Client: The flavodoxin target has this sequence: MVTLSYKKLMEVLKMEKKILVSYFSCSGVTKNVGHRIASLIEGDEYEIKPKIPYTAADLNWMDKNSRSTIEMKDASSRPEIGDTCTNMDEYDVIFVGFPIWWYVAPTIINTFLESYDFSNKTIVPFCTSGGSGVGKTDSILHQSCNDLVNWKPCKLLKSNMSDQDILNWINSLNI

The starting binder has this one: MDDDDDDDITFEEMKEIMDLFYELKEKYEELEKKDGDKEKIKKLASMLKKLQKIMRKFFAQKE

This is the structural model for those sequences.
């Protein structure tokens, strides 16, 4: 006879929690990581697509006048999202993925966070980076939601992480 | 705690590096346009290359 702890039982029955894996991606790197997470945990996917797609010129951070540079210098910028996830209310846990821009999340993530009521939900940020870590990403993202959200720390997912490494991280979240 | 994380640069220091890069880039382009001192141009190009390498760490890599 095997006795399971409450926490272990909830993990075995993970179909009780409905999980969304959302992400913003320009080059496809973050999208691929989001696909891997969703496949590993059997979550639904939602791509955060800007209403006006970013061109290569828009993404050129060496140009002080590029769209992404202007947006990131203005912390109040809110790039528009082209659609809506109409069934957001059904999800208990929302993963939110993005590339790091200027040491933080792109402000379209703040648009996404401000578009829904995440009260009593768990938000799990994850990101891809060139190696500088996550900076002030958590504190900036927290400002876009009320204090009823259960935040997990933003996780930097490196390109060399295995599926088992990702699963170990997810299991550590106690969700 | 992620000790492999290269985040000893603060957000304010990142902004200072960004401003210096744009300032030096404008100086470099101005000297190139007017066919200025070639040793200064070479020095500025070297400094810009070093700053660009640091600044790449603030963005997701394309892979």
């Amino acid at each position: 006879m095997v006795t399971l702890s409450y926490k272990k039982l909830m993990e075995v029955l993970k179909m009780e929690k409905k999980i969304l894996v959302s992400y913003f991606s320009c080059s496809g790197v973050t999208k691929n990581v989001g696909h891997r997470i969703a496949s590993l945990i059997e979550g639904d996917e939602y791509e955060i697509k800007p209403k006006i797609p970013y061109t290569a010129a828009d993404l050129n951070w060496m140009d002080k006048n590029s769209r992404s540079t202007i947006e990131m210098k203005d912390a109040s910028s809110r790039p528009e999202i082209g659609d809506t996830c109409t069934n957001m209310d059904e999800y208990d846990v929302i993963f939110v993925g993005f590339p790091i821009w200027w040491y933080v999340a792109p402000t379209i993530i703040n648009t996404f966070l401000e578009s829904y009521d995440f009260s009593n939900k768990t938000i799990v940020p994850f990101c891809t980076s060139g190696g500088s870590g996550v900076g002030k990403t958590d504190s900036i993202l927290h400002q876009s939601c009320n204090d009823l959200v259960n935040w997990k720390p933003c996780k930097l997912l490196k390109s060399n992480m295995s599926d088992q490494d990702i699963l170990n991280w997810i299991n550590s979240l106690n969700i | 705690m992620d000790d492999d994380d290269d985040d000893d640069i603060t957000f304010e220091e990142m902004k200072e590096i960004m401003d210096l890069f744009y300032e030096l880039k404008e100086k470099y382009e101005e000297l190139e346009k007017k066919d200025g001192d070639k040793e200064k141009i070479k020095k500025l190009a070297s400094m810009l290359k070093k700053l660009q390498k640091i600044m790449r760490k603030f963005f997701a890599q394309k892979e």

How does it sit?

Consultant: All structures and outcomes here are model predictions, not experimental results. The 63-residue minibinder lays two helices against the target's loops. Its Met14, Met18 and Tyr22 meet target Trp102, while its Phe21, Gln52 and Met55 cover target Trp61 and Met62. Binder residues 57 to 60 form backbone hydrogen bonds with the target loops around Trp102 and Gly130. Every mutation is in the binder, and each variant is compared with the current lead, initially this design.

Client: What does Tyr22Lys/Arg56Val do?

Consultant: Tyr22 hydrogen-bonds to the backbone of target Trp61 and contacts Met62, Lys64 and Trp102; Arg56 lies against target Trp61. Computed binding goes down sharply. No reliable pose emerges, but losing a ring that bridges two target loops is a plausible cause.

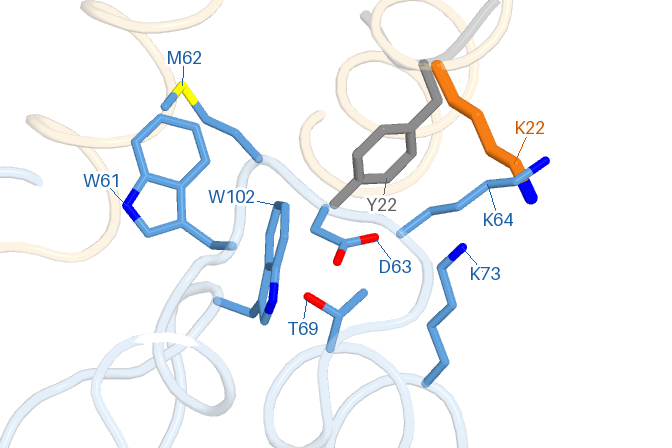
Tyr22Lys overlaid on the earlier pose near target Trp61 and Trp102, with the old side chain gray, the new orange and target residues blue. Here and below, any dashes link polar atoms that lie close in one sampled model; the discussion ignores those that don't recur across predictions.

Client: And Phe21Tyr/Glu63Gln?

Consultant: Phe21 rests on target Met62, and Glu63 grazes target Val29. The pair is expected to hurt. The binder's placement becomes uncertain, leaving these conservative changes unexplained.

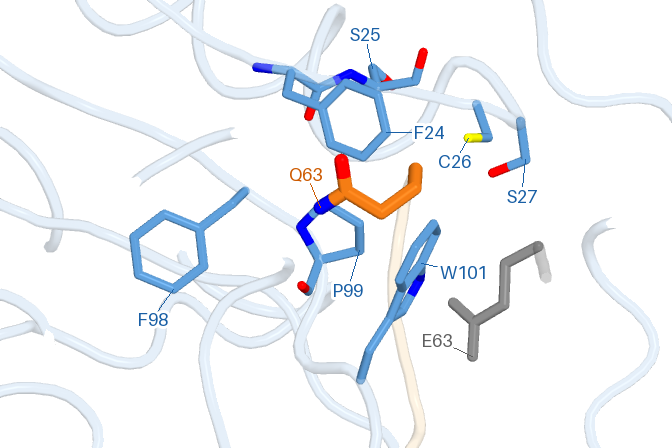
Glu63Gln overlaid on the earlier pose near target Ser25, Cys26 and Trp101.

Client: What about Asp7Val/Tyr22Trp/Lys25Leu?

Consultant: Asp7 and Lys25 only brush target Tyr103 and Met62, respectively, while Tyr22 bridges target Trp61 and Trp102. This is expected to reduce affinity greatly. There is no dependable pose, though tryptophan may be too bulky and lacks tyrosine's hydroxyl.

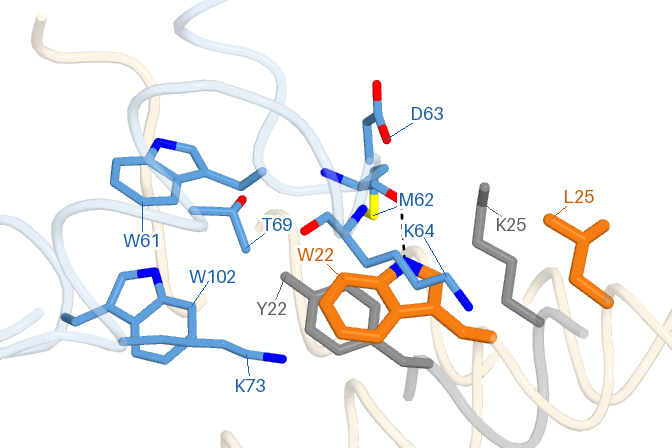
Tyr22Trp/Lys25Leu near target Trp61, Met62 and Trp102.

Client: How does Asp6Tyr/Met14Phe/Phe59Leu fare?

Consultant: Asp6 skims target Ser132, Met14 meets target Trp102, and Phe59 nestles among target Trp61, Trp101 and Trp102. Computed binding goes down. The pose is unresolved; leucine may fill that aromatic cluster less well.

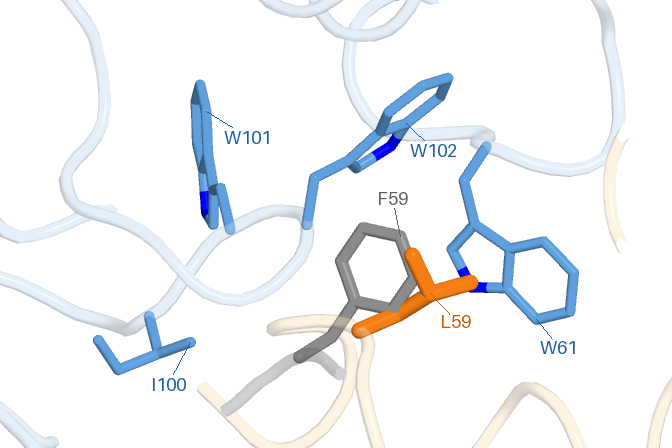
Phe59Leu among target Trp61, Trp101 and Trp102.

Client: Suppose we take Glu26Tyr/Met55Glu/Glu63Gln.

Consultant: Glu26 forms a salt bridge with target Lys64, Met55 covers target Trp61, and Glu63 is at the fringe. The combination is expected to hurt. Without a trustworthy pose, I can only suspect that a charge suits the tryptophan's face poorly.

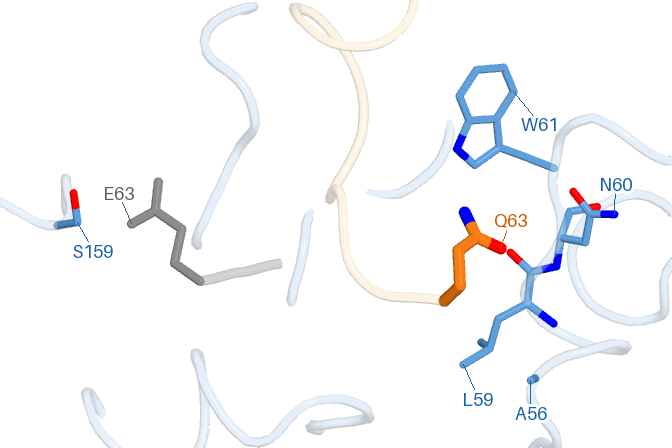
Glu63Gln overlaid on the earlier pose near target Leu59, Asn60 and Trp61.

Client: And Phe11Pro/Phe58Tyr/Phe59Trp?

Consultant: Phe11 contacts target Val104 and Lys136. Phe58 lies against target Trp102 and Tyr103 and bonds to their backbone, while Phe59 occupies the tryptophan cluster. A large drop in affinity is expected. The model finds no convincing placement; the enlarged rings may not fit.

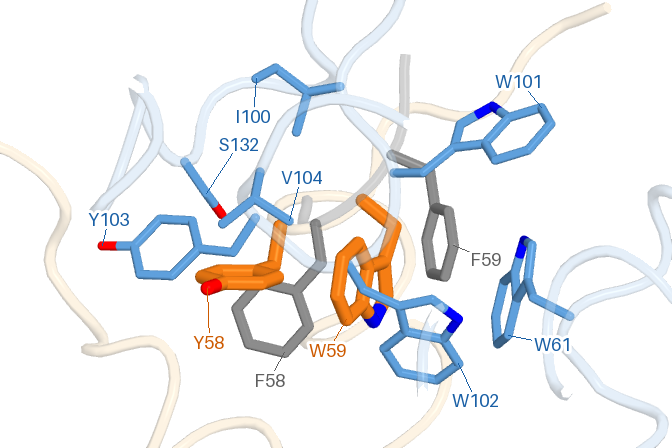
Phe58Tyr/Phe59Trp overlaid on the earlier pose near target Trp61, Trp102 and Tyr103.

Client: What happens with Ile9Leu/Gln52Ile/Ala60Val?

Consultant: Ile9 makes a backbone hydrogen bond to target Tyr103, and Gln52 touches target Met62. Ala60 sits on target Pro99, bonded to the Ile100 backbone. Computed binding goes up substantially, making this the current lead. Leu9 now leans on target Tyr103, Ile52 covers target Trp61 and Met62, and Val60 additionally reaches target Val29, Thr128 and Ser129. Better nonpolar packing probably explains it, though no single mutation can be credited.

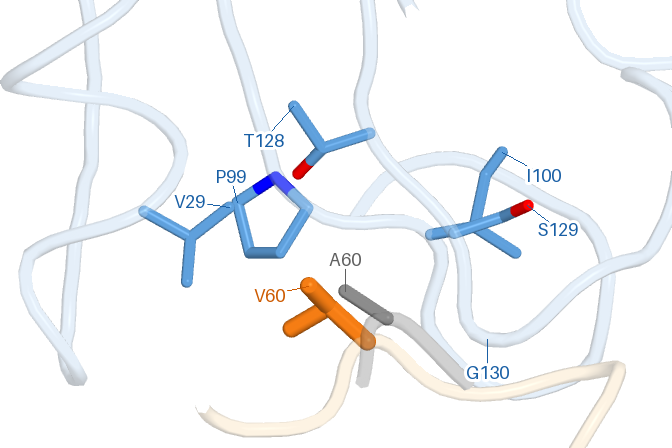
Ala60Val beside target Val29, Pro99, Thr128 and Ser129.

Client: What about Met55Leu/Gln61Glu?

Consultant: Met55 lies on target Trp61, and Gln61 has only slight contact with target Val29 and Gly130. The pair is expected to enhance affinity, and both mutations carry forward. Leu55 stays on the tryptophan, Glu61 skims target Ser27 and Gly130, and binder Tyr22 gains packing against target Trp102. Leucine may fit more snugly, but the contacts change little.

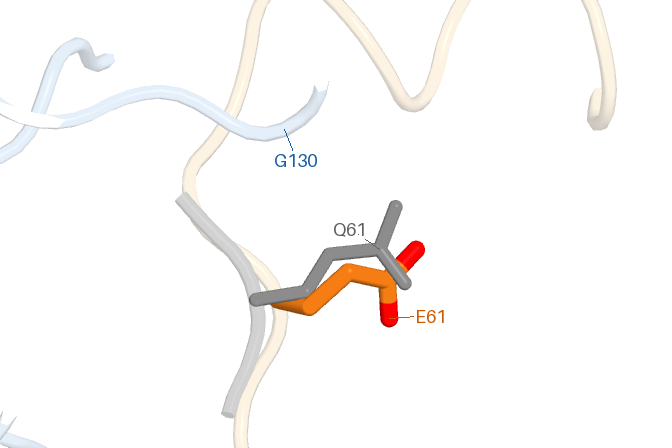
Gln61Glu beside target Gly130.

Client: How about Phe21Val/Lys25Gln/Phe58Ile?

Consultant: In the current lead, Phe21 covers target Trp61 and Met62, Lys25 grazes that methionine, and Phe58 contacts target Tyr103 and Ser132. This is expected to hurt badly. Val21 loses the tryptophan, and Ile58 loses the tyrosine and its backbone bonds to target Trp102 and Tyr103. Gln25 bonds to the target's Met62 backbone, apparently too little to offset two missing rings.

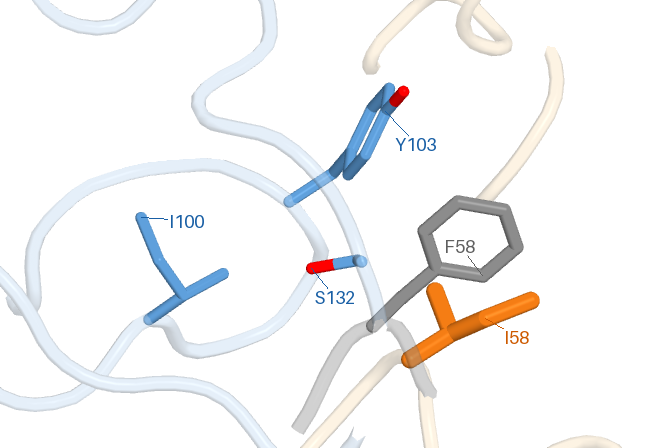
Phe58Ile near target Ile100, Tyr103 and Ser132.

Client: And Asp7Val/Phe58Val?

Consultant: Asp7 just reaches target Gly135, while Phe58 pairs with the backbone of target Trp102 and Tyr103. Computed binding goes down. Val7 remains peripheral. Val58 still touches target Tyr103 but loses the backbone bond to it and the Ser132 contact, suggesting that phenylalanine seats this segment better.

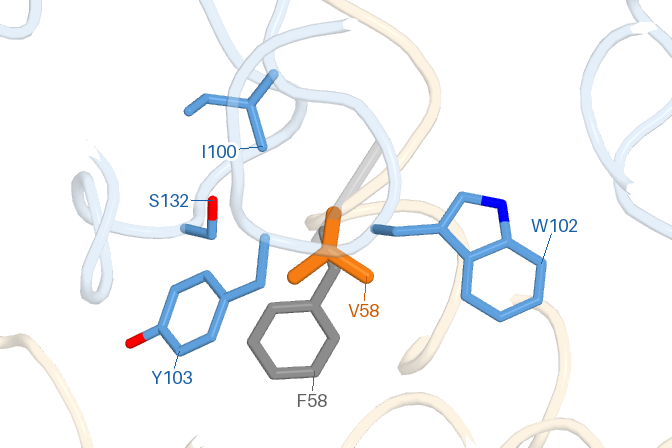
Phe58Val near target Trp102, Tyr103 and Ser132.

Client: What does Phe11Pro/Phe59Gly do?

Consultant: Phe11 now contacts target Trp102, Val104 and Ile140. Phe59 fills the tryptophan cluster and bonds to the backbone of target Gly130. The pair is expected to reduce affinity severely. Pro11 touches target Lys136 and Ile140, while Gly59 hardly contacts anything. Glycine probably leaves a cavity and loosens the binder's loop.

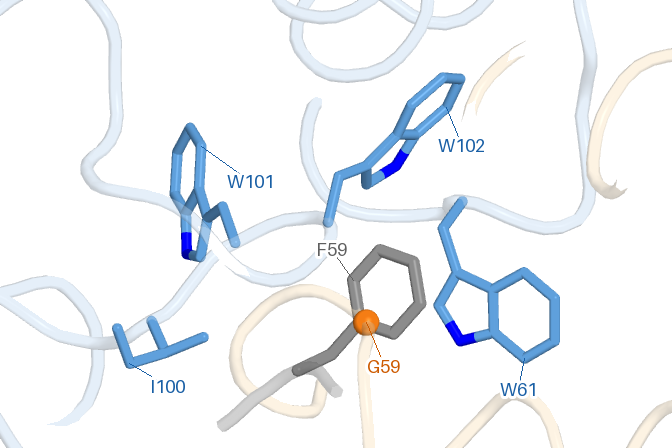
Phe59Gly among target Trp61, Trp101 and Trp102.

Client: And Asp7Lys/Phe11Pro?

Consultant: Asp7 is marginal, and Phe11 covers that same patch around target Val104. Computed binding is essentially unchanged, so the current lead stays. Lys7 makes no lasting contact, Pro11 keeps only target Ile140, and binder Asp8 gains contacts with target Tyr103 and Lys136. Since proline is tolerated here, Phe59Gly probably drove the previous loss.

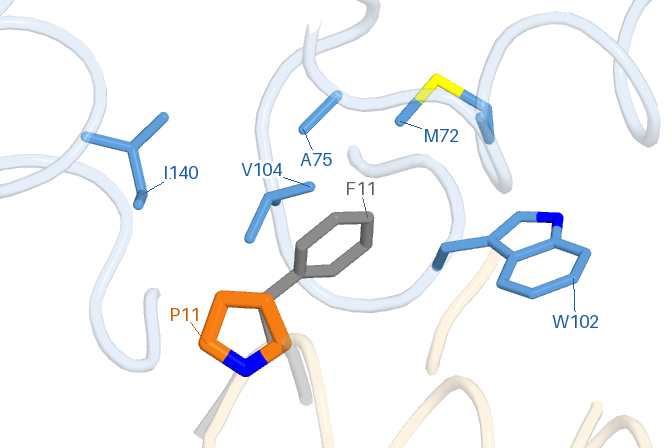
Phe11Pro near target Trp102, Val104 and Ile140.

Client: How does Phe11Thr/Met18Thr compare?

Consultant: Phe11 sits by target Val104, and Met18 spans target Trp61 and Trp102. This is expected to hurt. The binder shifts, Thr11 retains only faint contacts, and Thr18 loses target Trp61 while hydrogen-bonding to Lys73. Given the tolerance at position 11, shortening the methionine is the likelier cause.

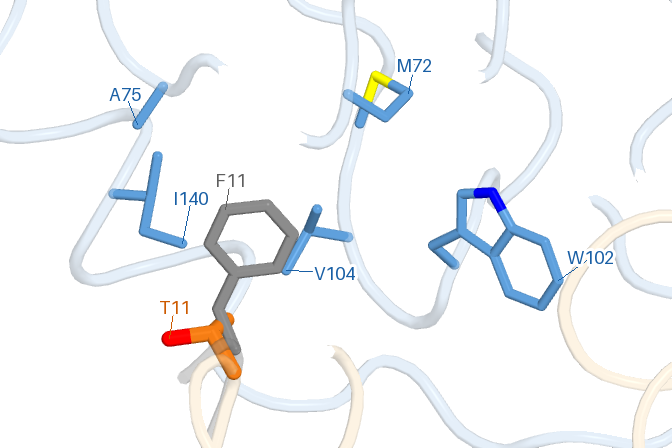
Phe11Thr near target Trp102, Val104 and Ile140.

Client: What about Leu9Met/Lys15Asp/Val60Ile?

Consultant: Leu9 rests on target Tyr103, Lys15 on target Trp102, and Val60 against target Pro99, Thr128 and Ser129. Affinity is expected to fall. In a shifted pose, Met9 makes a backbone bond to target Tyr103 and Asp15 pairs with target Lys73. Ile60 loses both its packing and its bond to target Ile100, so it may be too large for that pocket.

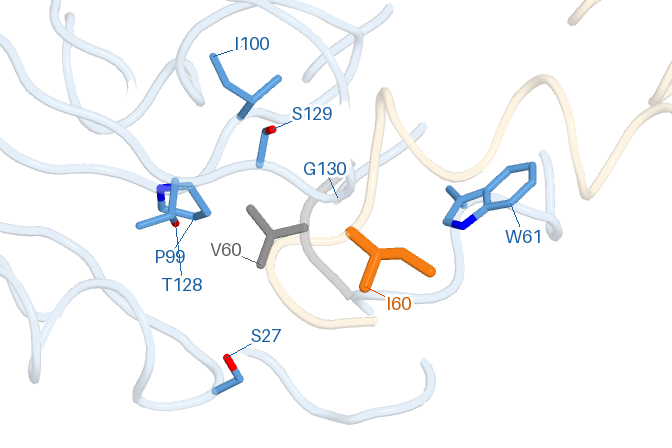
Val60Ile near target Pro99, Ile100, Thr128 and Ser129.

Client: Suppose we take Asp19Tyr/Ile52Phe.

Consultant: Asp19 forms a salt bridge with target Lys73, and Ile52 covers target Trp61 and Met62. Computed binding goes down steeply. Both new rings keep those neighbors, but the salt bridge disappears and the binder moves. Lost charge pairing, extra bulk or both could be responsible.

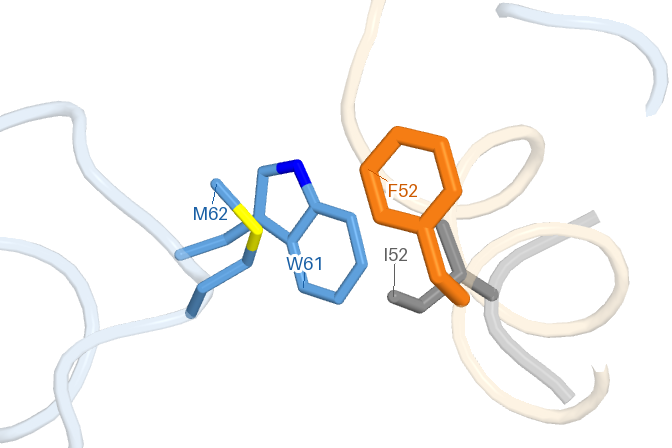
Ile52Phe against target Trp61 and Met62.

Client: And Leu55Phe/Lys57Leu/Lys62Arg?

Consultant: Leu55 lies on target Trp61, Lys57 bonds through its backbone to target Gly130, Gly131 and Ser132, and Lys62 brushes target Ser27 and Leu59. The set is expected to reduce affinity. Phe55 and Leu57 preserve their predecessors' contacts, and Arg62 reaches target Gly130. Binder Tyr22 loses target Asp63 and Thr69, but the contacts offer no clear explanation.

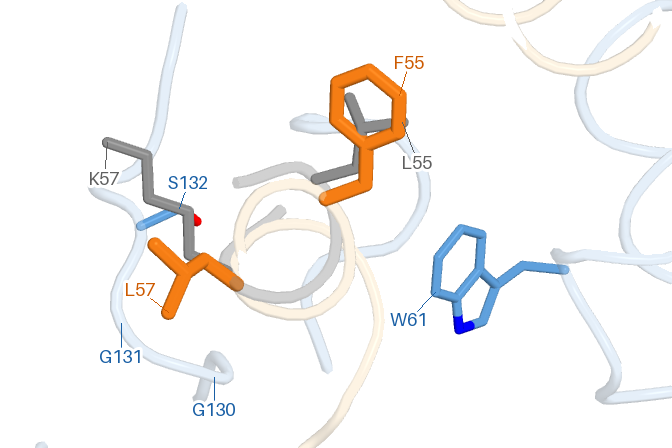
Leu55Phe/Lys57Leu near target Trp61, Gly130, Gly131 and Ser132.

Client: What happens with Glu26Arg/Val60Ser/Lys62Asn?

Consultant: Glu26 pairs with target Lys64, Val60 occupies the pocket by target Pro99, and Lys62 is barely engaged. This is expected to help, and it becomes the current lead. Arg26 has no stable partner, so the salt bridge looks dispensable. Ser60 keeps the pocket contacts and adds hydrogen bonds to target Thr128 and Trp101. Asn62 bonds to target Ser68 and the Leu59 backbone, and rests against Trp61 and Trp101. Binder Glu61 also engages target Ser25. Small polar side chains seem to suit these loops, although their individual contributions are unknown.

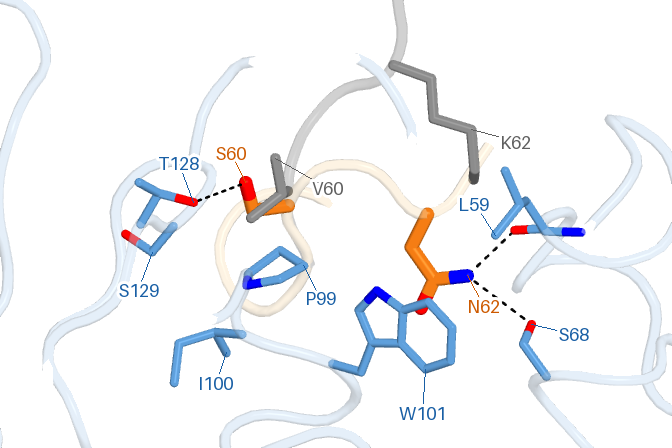
Val60Ser/Lys62Asn near target Leu59, Ser68, Trp101 and Thr128.

Client: How about Asp8Glu/Leu55Gln?

Consultant: Asp8 lies against target Gly135 and Lys136, and Leu55 against target Trp61. Computed binding goes down. Glu8 makes only glancing contacts. Gln55 stays on the tryptophan, but binder Ile52 loses it, perhaps because a polar neighbor disturbs the hydrophobic patch.

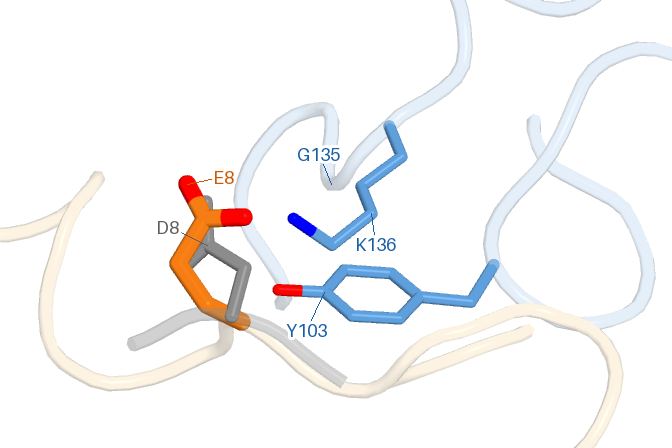
Asp8Glu near target Tyr103, Gly135 and Lys136.

Client: And Thr10Phe/Leu55Asn/Glu63Tyr?

Consultant: Thr10 contacts target Lys136, Leu55 covers target Trp61, and Glu63 makes a backbone bond with target Leu59. These are expected to hurt considerably. Phe10 moves to target Tyr103, Asn55 remains on the tryptophan, and Tyr63 loses the backbone bond. Binder Glu61 also loses its bond to target Gly28. A loosened tail and a polar residue at 55 may both contribute.

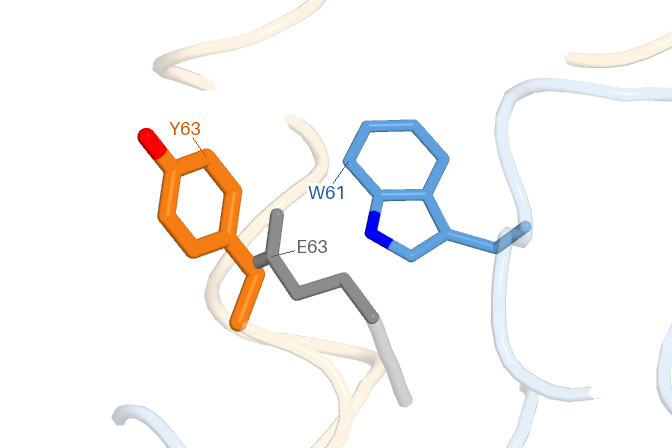
Glu63Tyr near target Trp61, with the old binder overlaid on the new pose.

Client: Which design is best overall?

Consultant: The one carrying Ile9Leu/Glu26Arg/Gln52Ile/Met55Leu/Ala60Ser/Gln61Glu/Lys62Asn. Its modelled interface is confident, and its predicted binding is far better than the start's.

Its sequence is: MDDDDDDDLTFEEMKEIMDLFYELKRKYEELEKKDGDKEKIKKLASMLKKLIKILRKFFSENE

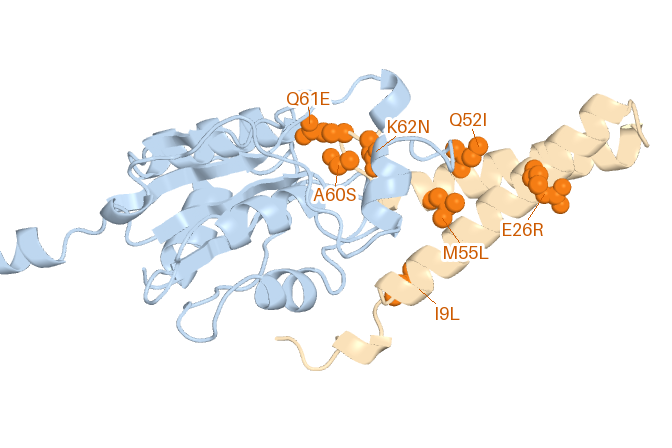
The final complex, with the target pale blue, the binder pale orange and side chains that differ from the start as orange spheres.

Client: So what does this target want from a binder?

Consultant: The predictions favor nonpolar coverage of target Trp61, Met62, Trp102 and Tyr103. On the binder, that means aromatic Phe21, Tyr22, Phe58 and Phe59, a long Met18, and medium aliphatic residues at 9, 52 and 55. They also favor backbone pairing along binder residues 57 to 60, then a polar tail: small Ser60 in the pocket by target Thr128, Glu61 hydrogen-bonding along the target loop from Ser25 to Thr30, and Asn62 reaching target Ser68. Binder positions 11 and 26 appear more forgiving.

They disfavor shrinking or enlarging the central rings, putting polar residues at 55, adding bulk at 52 or going beyond valine at 60, and possibly giving up binder Asp19's salt bridge to target Lys73. Because these mutations come in groups, each preference remains an inference.